# Shaping a nanobody against a helix-turn-helix DNA binding protein

Let's begin with the surface our nanobody covers. On this helix-turn-helix DNA binding protein, one helix ends in a short loop with backbone open to hydrogen bonding, and a neighbouring helix presents acidic side chains beside a small hydrophobic patch.

Here is the target: MSESISERVAANVRAEAARAKLSQKHIAVALGLSQSSANRRWLGVTPINVDELYALADSFGVPVTTLLPDDTRARVKSA

And here is the starting nanobody: EVQLVESGGGLVQPGRSLTLSCAASGFTVSTSRMGWYRQAPGKQRELVALIHDGGTLYADSVKGRFTISRDNAKNSIYLQMNSLRPEDTALYYCAKIERLDSGGSAYFKKYWGQGTQVTVSS

This is the structural model for those sequences.
């Protein structure tokens, strides 16, 4: 069971990929990684960093907030 | 120095096809992650297609209609755009997306061309 923020992010990435009928091969292309490096992010063994998360959101065509855990919400400030 | 020069844009009728080209210099296309992005008026630049190490990826809105490819001998990438729609109207950019890391932590540096305009209207 995922308990870290990084593991929950990975789970959301897997969920989004599943909705789009994509595999971890998508992760490898989107992040410019080997299959093994992409698999480590897919499983949550290696944390997905912020730049990687934005790249994945862009590749799925969703806002980055879709990939963040539900209980982690940034406050929106004016400009 | 990384340079990307797009060409092949134009005005076309809906349902027609265009091929965009991007000639690269200062690096080797075959070993790089390359892509096409587009920006419609009043919108943010969005990903259209990526190519990396033989794998490809497409935005949902273009899947089945657009094909990214590369020609390693010409150090170039292409975007074949079929069944064009008015909503495909945009400035199309070739991009090199460089991953800078040393073992797991990374950021992405993007290099852009000047863009080539595609206009789809009757």
């Amino acid at each position: 069971m995922s308990e870290s923020i990084s593991e929950r992010v990975a789970a959301n990435v897997r969920a989004e990929a599943a909705r789009a009928k994509l595999s971890q091969k998508h992760i490898a292309v989107a992040l410019g990684l080997s299959q093994s490096s992409a698999n480590r992010r897919w499983l949550g063994v290696t944390p997905i960093n912020v730049d990687e998360l934005y790249a994945l959101a862009d590749s799925f065509g969703v806002p980055v907030t879709t990939l963040l855990p539900d209980d982690t919400r940034a406050r929106v400030k004016s400009a | 120095e990384v340079q990307l020069v797009e060409s092949g844009g134009g005005l076309v009728q809906p349902g027609r096809s265009l091929t965009l080209s991007c000639a690269a210099s200062g690096f080797t296309v075959s070993t790089s992650r390359m892509g096409w992005y587009r920006q419609a008026p009043g919108k943010q630049r969005e990903l259209v297609a990526l190519i990396h190490d033989g794998g490809t990826l497409y935005a949902d809105s273009v899947k089945g209609r657009f094909t990214i490819s590369r020609d390693n001998a010409k150090n170039s990438i292409y975007l074949q755009m079929n069944s064009l729609r008015p909503e495909d109207t945009a400035l199309y950019y070739c991009a090199k997306i460089e991953r800078l890391d040393s073992g797991g932590s990374a950021y992405f540096k993007k290099y852009w061309g000047q863009g080539t305009q595609v206009t789809v209207s009757s």

Numbering runs sequentially along each chain, without an antibody scheme. The nanobody's CDR1 and CDR2 loops lie over the target's Val29 to Gly32, while CDR3 reaches across Leu31 toward Asn49, Asp51, Glu52 and Ala55. Every structure and effect I describe comes from computation, with nothing measured at the bench.

All substitutions are in the nanobody. Each candidate is built from, and compared with, the current lead, which at first is the starting design.

## His52Asn and Gly104Arg

Our first candidate, with His52Asn in CDR2 and Gly104Arg in CDR3, is predicted to be deleterious. His52 rests against the target's Gly32, while Gly104 has no lasting contact. The model cannot place this candidate reliably, so either the lost ring or the added bulk and charge could be responsible. We keep the starting design.

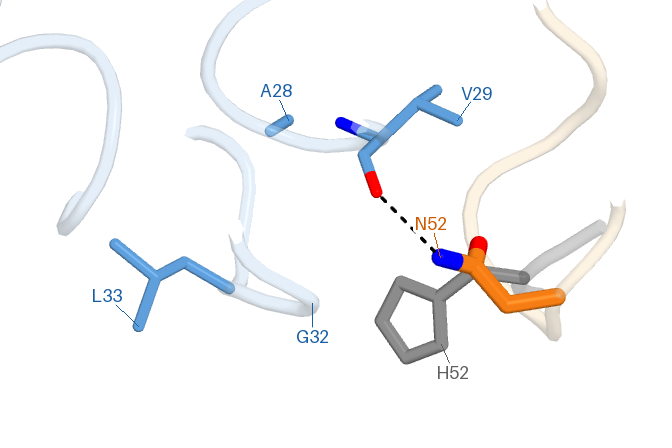
His52Asn is shown with the old side chain in gray, the new one in orange, and target residues including Val29, Gly32 and Leu33 in blue. Dashes in these pictures mark polar contacts in a single prediction; the text follows the consensus of the predictions, so the two can differ.

## Arg33Ile and Tyr107Arg

Next, Arg33Ile in CDR1 with Tyr107Arg in CDR3 is predicted to be beneficial. Arg33 hydrogen bonds to the target backbone at Val29, Ala30 and Leu31, whereas isoleucine keeps only the packing against Gly32. Tyr107 lies against the target's Asp51, which arginine merely grazes. Elsewhere, the binder's Ala106 meets the target's Glu52, and its Leu57 leaves the target's Ala30. These contacts don't readily explain the gain, but both substitutions enter the current lead.

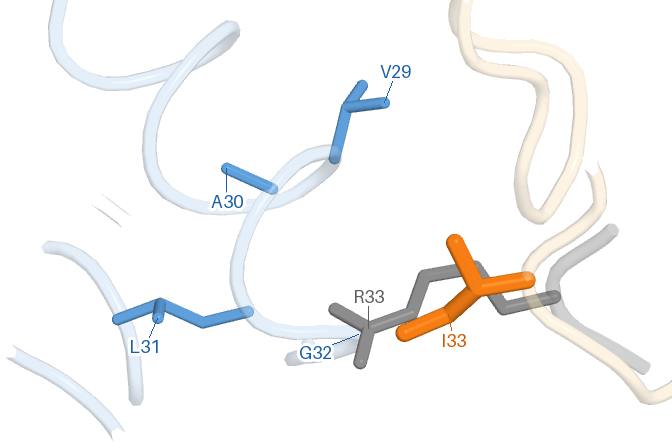
Arg33Ile is shown beside the target's Val29, Ala30, Leu31 and Gly32.

## Ile33Gln and His52Phe

With Ile33Gln and His52Phe, the nanobody is much less likely to bind, by the model. In the current lead, both positions touch the target's Gly32, and His52 also meets its Val29. One substitution adds hydrogen bonding groups and the other removes them, but without a trustworthy structure this candidate alone cannot separate their effects.

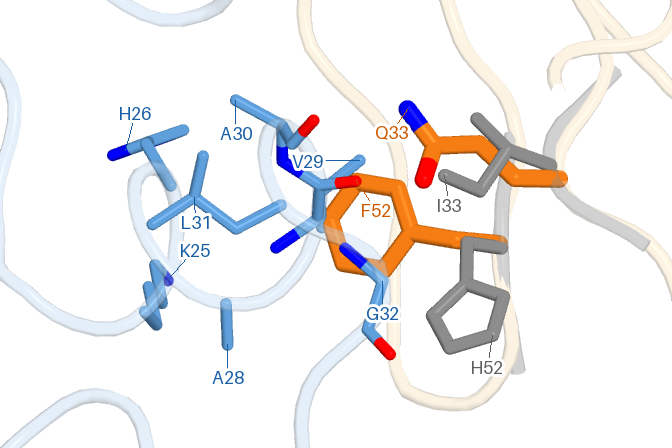
His52Phe and Ile33Gln are overlaid on the earlier design's pose, near the target's Val29, Ala30 and Gly32.

## Leu50Tyr and Lys110Arg

Combine Leu50Tyr in CDR2 with Lys110Arg in CDR3, and the modelled interaction gets weaker. Leu50 sits just within reach of the target's Val29, Ala30 and Ser59, and Lys110 forms a salt bridge with the target's Asp58. Tyrosine may be too large for that space, though the new geometry is uncertain.

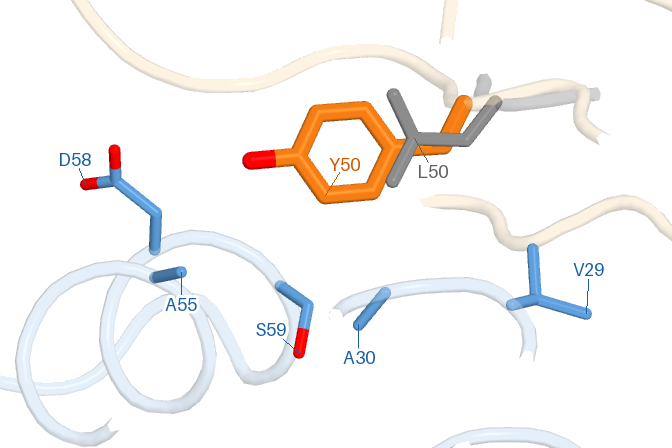
Leu50Tyr appears with the target's Val29, Ala30 and Ser59.

## Ala106Arg and Phe108Tyr

Ala106Arg and Phe108Tyr, both in CDR3, are together predicted to be severely damaging. The backbone of Ala106 hydrogen bonds to the target's Asn49, and Phe108 nestles among the target's Leu31, Asp51, Glu52 and Ala55. No convincing arrangement emerges for the candidate. A long arginine might crowd the loop, or the added hydroxyl might be buried without a partner.

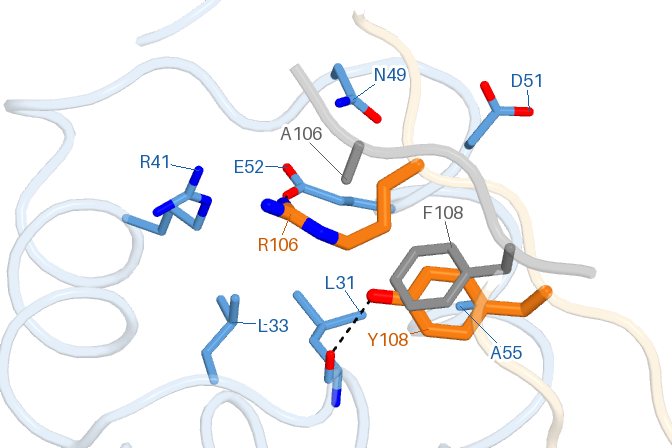
Phe108Tyr and Ala106Arg are drawn with the target's Leu31, Asn49, Asp51, Glu52 and Ala55.

## Arg107Lys and Lys110Arg

Exchanging basic residues in CDR3, Arg107Lys with Lys110Arg, is predicted to be neutral. Either side chain at 107 only brushes the target's Asp51. Arg110 gives up the salt bridge to the target's Asp58 with no evident net cost, which suggests that the bridge matters little. The current lead stays as it is.

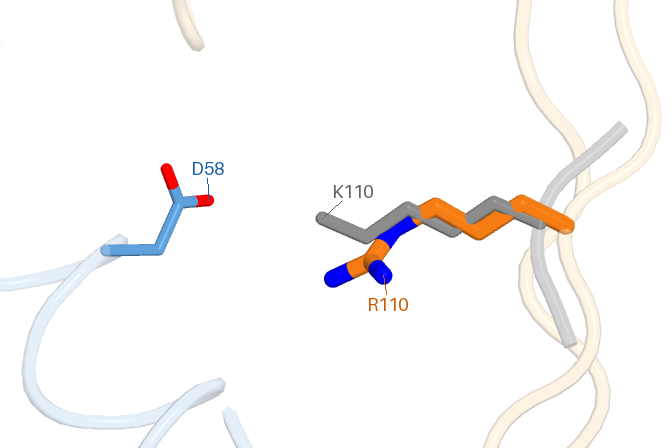
Lys110Arg is shown with the target's Asp58.

## Arg107Glu and Phe108Lys

For Arg107Glu with Phe108Lys, the prediction is strongly deleterious. We have only the old contacts to go on. Glutamate would bring a like charge toward the target's Asp51, and lysine, despite the acids nearby, would offer the target's Leu31 and Ala55 a poor replacement for a flat hydrophobic ring.

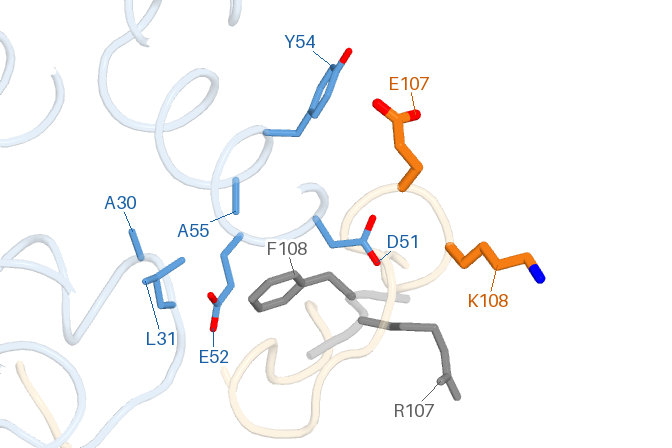
Phe108Lys and Arg107Glu are placed on the earlier design's pose, by the target's Leu31, Asp51, Glu52 and Ala55.

## Phe108Trp

Phe108Trp on its own makes the modelled interaction much weaker. Phenylalanine fits against the target's Leu31, Asp51, Glu52 and Ala55, but with tryptophan the model finds no dependable placement. Perhaps the loop, as it stands, cannot seat the larger ring.

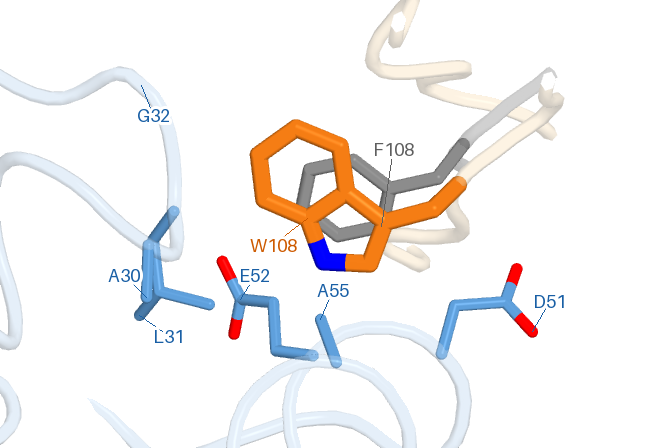
Phe108Trp is superimposed on the earlier design's pose, among the target's Leu31, Asp51, Glu52 and Ala55.

## Thr56Asn and Phe108Arg

The candidate carrying Thr56Asn in CDR2 and Phe108Arg is far less likely to bind, by the model. Thr56 only skims the target's His26 and Val29, so Phe108 has more packing to lose. I suspect that a charge sits badly against the target's Leu31, but the new contacts are unknown and either substitution could contribute.

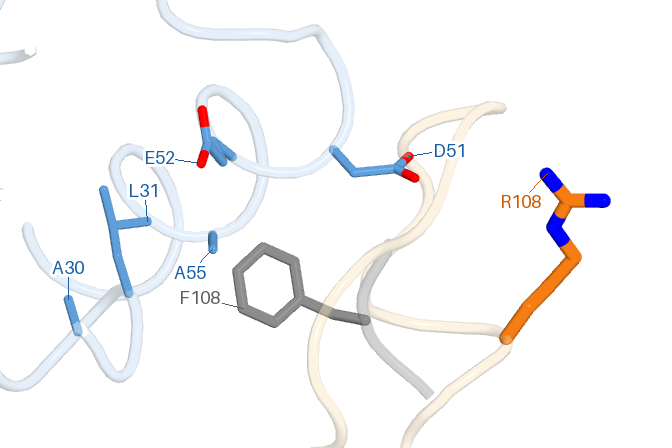
Phe108Arg is laid over the earlier design's pose, near the target's Leu31, Asp51 and Glu52.

## Gly104Tyr and Phe108His

Pairing Gly104Tyr with Phe108His is predicted to be highly damaging. Gly104 has no steady partner, though its flexibility may help CDR3 turn. Histidine would give the target's Leu31 and Ala55 a smaller, more polar ring than phenylalanine does. Both ideas remain conjecture, since the complex is poorly defined.

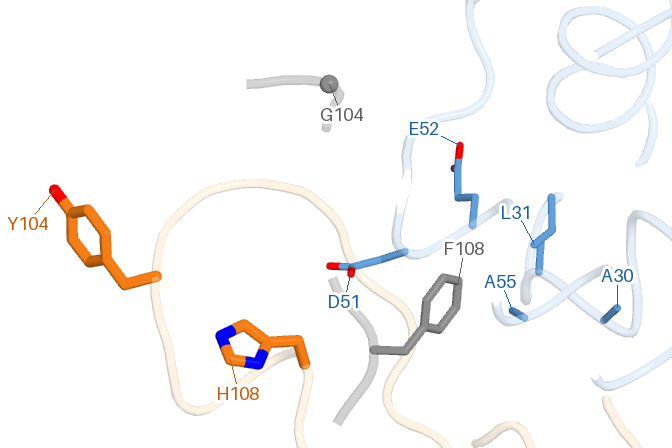
Phe108His and Gly104Tyr appear on the earlier design's pose, with the target's Leu31, Glu52 and Ala55.

## Leu50Ile and Leu57Pro

In CDR2, Leu50Ile with Leu57Pro greatly weakens the modelled interaction. Leu57 leans on the target's His26 and Ser59, while Leu50 makes only glancing contact. Proline shortens the reach and constrains the backbone, and isoleucine branches close to it. Either might distort the loop, though we have no reliable structure to check.

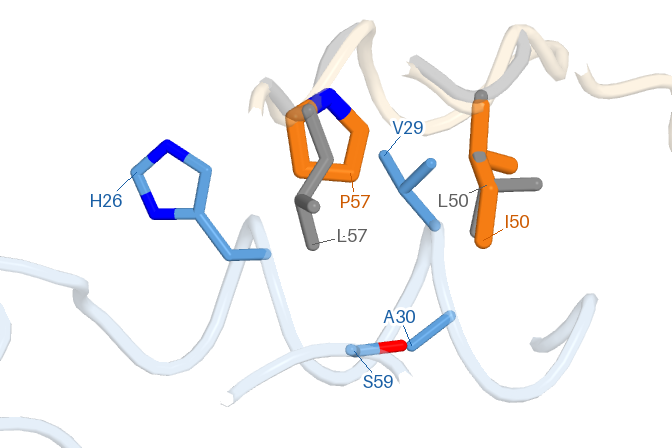
Leu57Pro and Leu50Ile are overlaid on the earlier design's pose, beside the target's His26, Val29, Ala30 and Ser59.

## Thr56Asp and Arg99Tyr

Thr56Asp, together with Arg99Tyr in CDR3, is predicted to be markedly deleterious. Thr56 is peripheral. Arg99, although close to the target's like-charged Arg41, hydrogen bonds to its Leu31 backbone, lies along its Leu33 and forms a salt bridge with its Glu52. Tyrosine cannot supply that charge pairing, which may be why the model fails to settle this candidate.

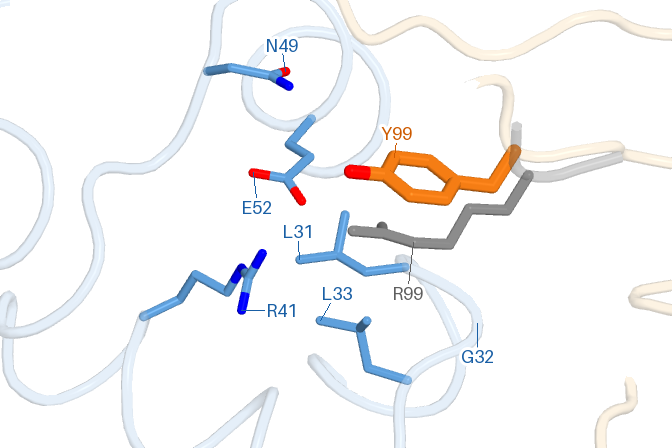
Arg99Tyr is set on the earlier design's pose, with the target's Leu31, Leu33, Arg41 and Glu52.

## Arg99Glu and Phe108Tyr

By the model, Arg99Glu with Phe108Tyr makes binding much less likely. Glutamate might suit the target's Arg41, but it would turn the salt bridge with the target's Glu52 into repulsion. Tyrosine again adds a hydroxyl to a well-packed ring. The placement is doubtful, and we cannot divide the blame.

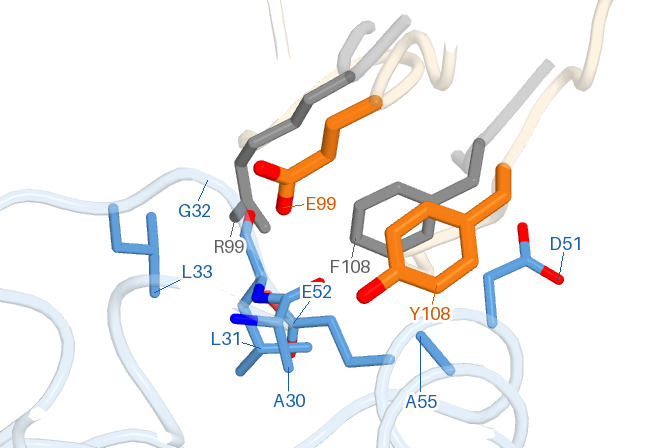
Phe108Tyr and Arg99Glu are mapped onto the earlier design's pose, near the target's Leu31, Leu33 and Glu52.

## Ile33Gln

Ile33Gln on its own is predicted to be strongly advantageous. Glutamine keeps isoleucine's packing against the target's Gly32 and adds hydrogen bonds to the target backbone at Val29 and Ala30. An amide is a natural partner for the exposed end of a helix. The binder's His52 also gains a hydrogen bond to the target's Leu33 backbone, while the binder's Tyr37 and Lys110 let go of the target's Asp58.

This becomes the current lead. Recall that the same glutamine fares badly alongside His52Phe, so we can now trace that loss to replacing the histidine.

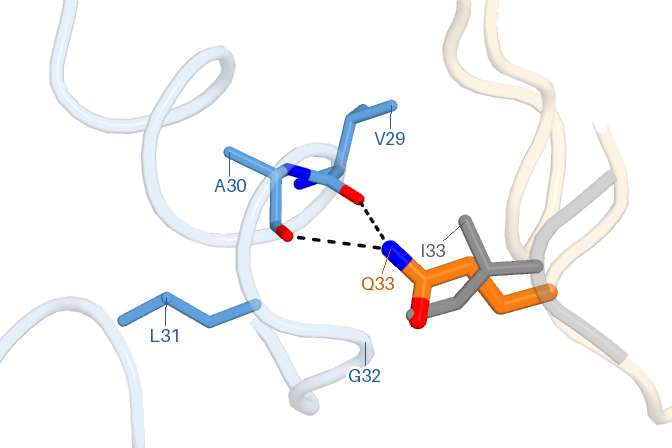
Ile33Gln is shown beside the target's Val29, Ala30, Leu31 and Gly32.

## Gln33Arg

With Gln33Arg, which restores the starting residue, the modelled interaction gets much weaker. Arginine still bonds to the target backbone at Val29 and Ala30, and even adds packing against Leu31. However, the binder's His52 loses its bond to the target's Leu33. The longer, charged side chain may be disturbing its neighbour, and we keep glutamine.

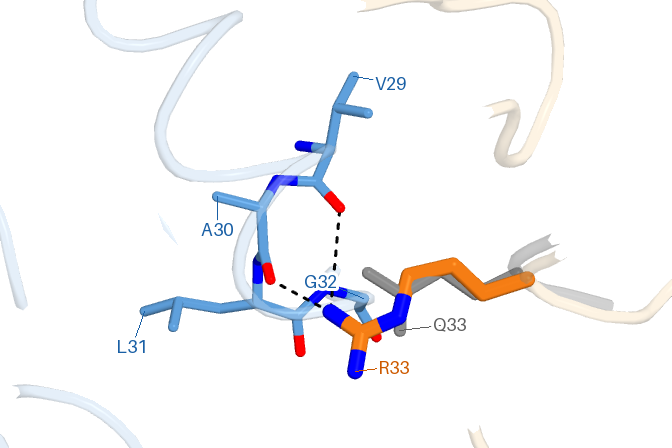
Gln33Arg is drawn against the target's Val29 through Gly32.

## Leu57Thr and Gly104Ala

Leu57Thr with Gly104Ala is predicted to be very damaging. Leucine covers the target's His26, Val29, Ala30 and Ser59. Threonine gains a hydrogen bond to His26 but no longer reaches Ala30 or Ser59. The new bond may not repay the lost packing, although alanine at 104, as free of steady contacts as glycine, could also stiffen CDR3.

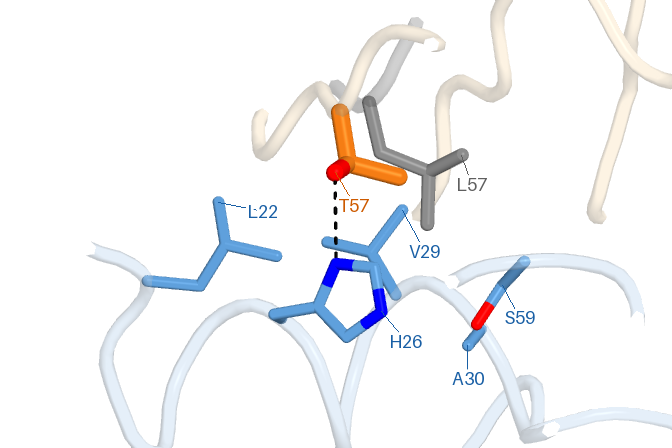
Leu57Thr appears with the target's His26, Val29, Ala30 and Ser59.

## Ala106Ser and Phe108Trp

Put Ala106Ser with Phe108Trp, and the candidate is more likely to bind, by the model. Alanine has a backbone hydrogen bond to the target's Asn49 and touches its Glu52, whereas serine bonds to Asn49 and, through its own backbone, to the target's Asp51. Tryptophan retains phenylalanine's packing and adds a hydrogen bond to the target's Leu31 backbone.

Elsewhere in the binder, the Gly104 backbone bonds to the target's Asn49, Leu50 settles against the target's Val29, and Gln33 loses its bond to the target's Ala30.

Why does tryptophan behave differently here? Gln33 and Ser106 are now present, and either may help seat the ring. Both new substitutions join the current lead.

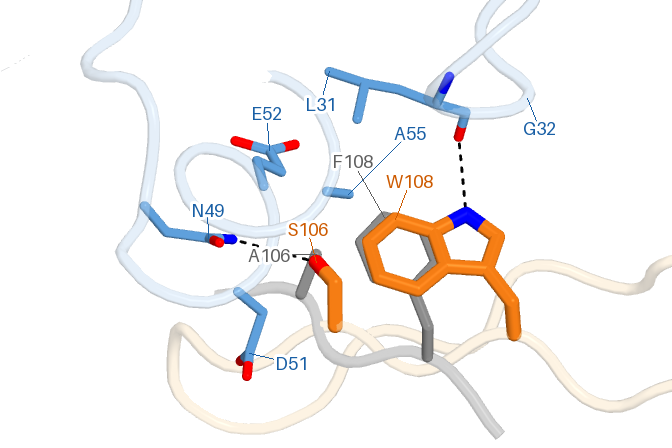
Phe108Trp and Ala106Ser are shown among the target's Leu31, Asn49, Asp51, Glu52 and Ala55.

## Leu57Val and Trp108Phe

Leu57Val with Trp108Phe is predicted to be sharply deleterious. Valine falls short of the target's Ala30, and phenylalanine loses the bond to the target's Leu31 and the contact with its Ala55. The binder's Gln33 regains its bond to Ala30, but Gly104 and Ser106 release the target's Asn49, and Leu50 leaves its Val29. Together, the smaller side chains seem to loosen the whole interface.

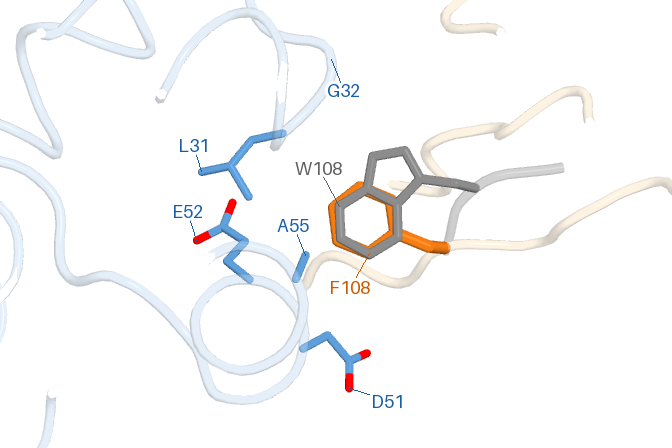
Trp108Phe is drawn with the target's Leu31, Asp51, Glu52 and Ala55.

## Ser106Met

Ser106Met leaves the modelled interaction far weaker. Serine bonds to the target's Asn49 and Asp51, whereas the methionine candidate cannot be positioned with any certainty. A long side chain without a hydroxyl probably suits this polar spot poorly, so serine stays.

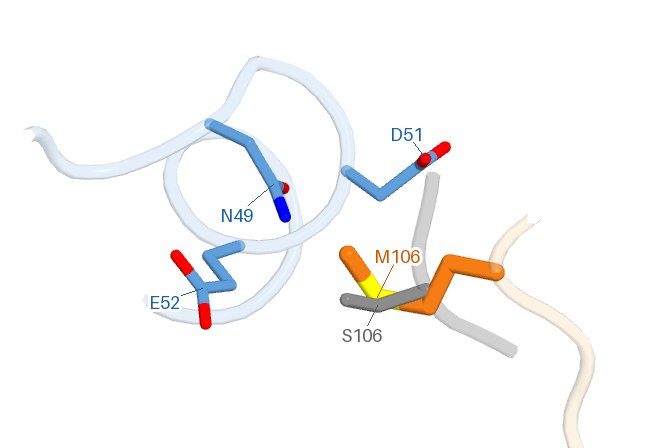
Ser106Met is overlaid on the earlier design's pose, beside the target's Asn49, Asp51 and Glu52.

## Arg33Gln, Ala106Ser, Tyr107Arg and Phe108Trp together

The best design overall carries these four substitutions. Its interface is modelled with confidence, and it is predicted to be far more likely to bind than the starting nanobody.

Here is its sequence: EVQLVESGGGLVQPGRSLTLSCAASGFTVSTSQMGWYRQAPGKQRELVALIHDGGTLYADSVKGRFTISRDNAKNSIYLQMNSLRPEDTALYYCAKIERLDSGGSSRWKKYWGQGTQVTVSS

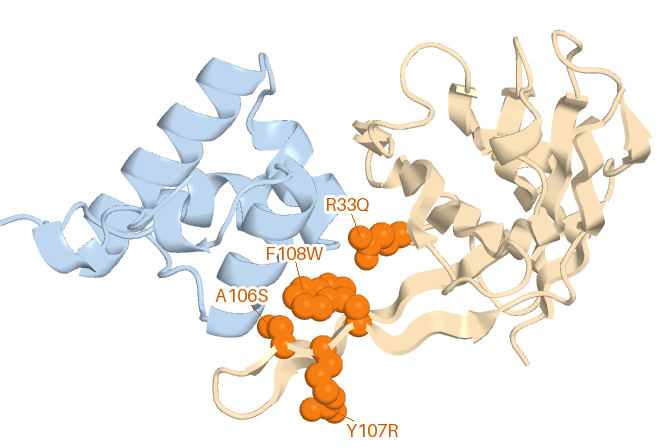
The whole final complex shows the target in pale blue and the binder in pale orange, with side chains that differ from the start as orange spheres.

So what does this target want? Along its backbone from Val29 to Leu33, the predictions favor well-fitted hydrogen bonding partners: glutamine at binder position 33, over isoleucine or arginine, and histidine at 52. They also favor keeping the binder's Leu50 and Leu57 around the target's Val29, and its Arg99 paired with the target's Glu52, although those positions are only tested in combinations.

In CDR3, they favor a hydrophobic aromatic ring at 108 over the target's Leu31 and Ala55, with tryptophan preferred in the company of Gln33 and Ser106. Beside the target's Asn49, they favor small residues, glycine at 104 and serine at 106. The salt bridge to the target's Asp58 appears dispensable.

On the model's evidence, we should avoid bulk at 106, charge at 108, shorter side chains at 57, and losing either the histidine at 52 or the positive charge at 99.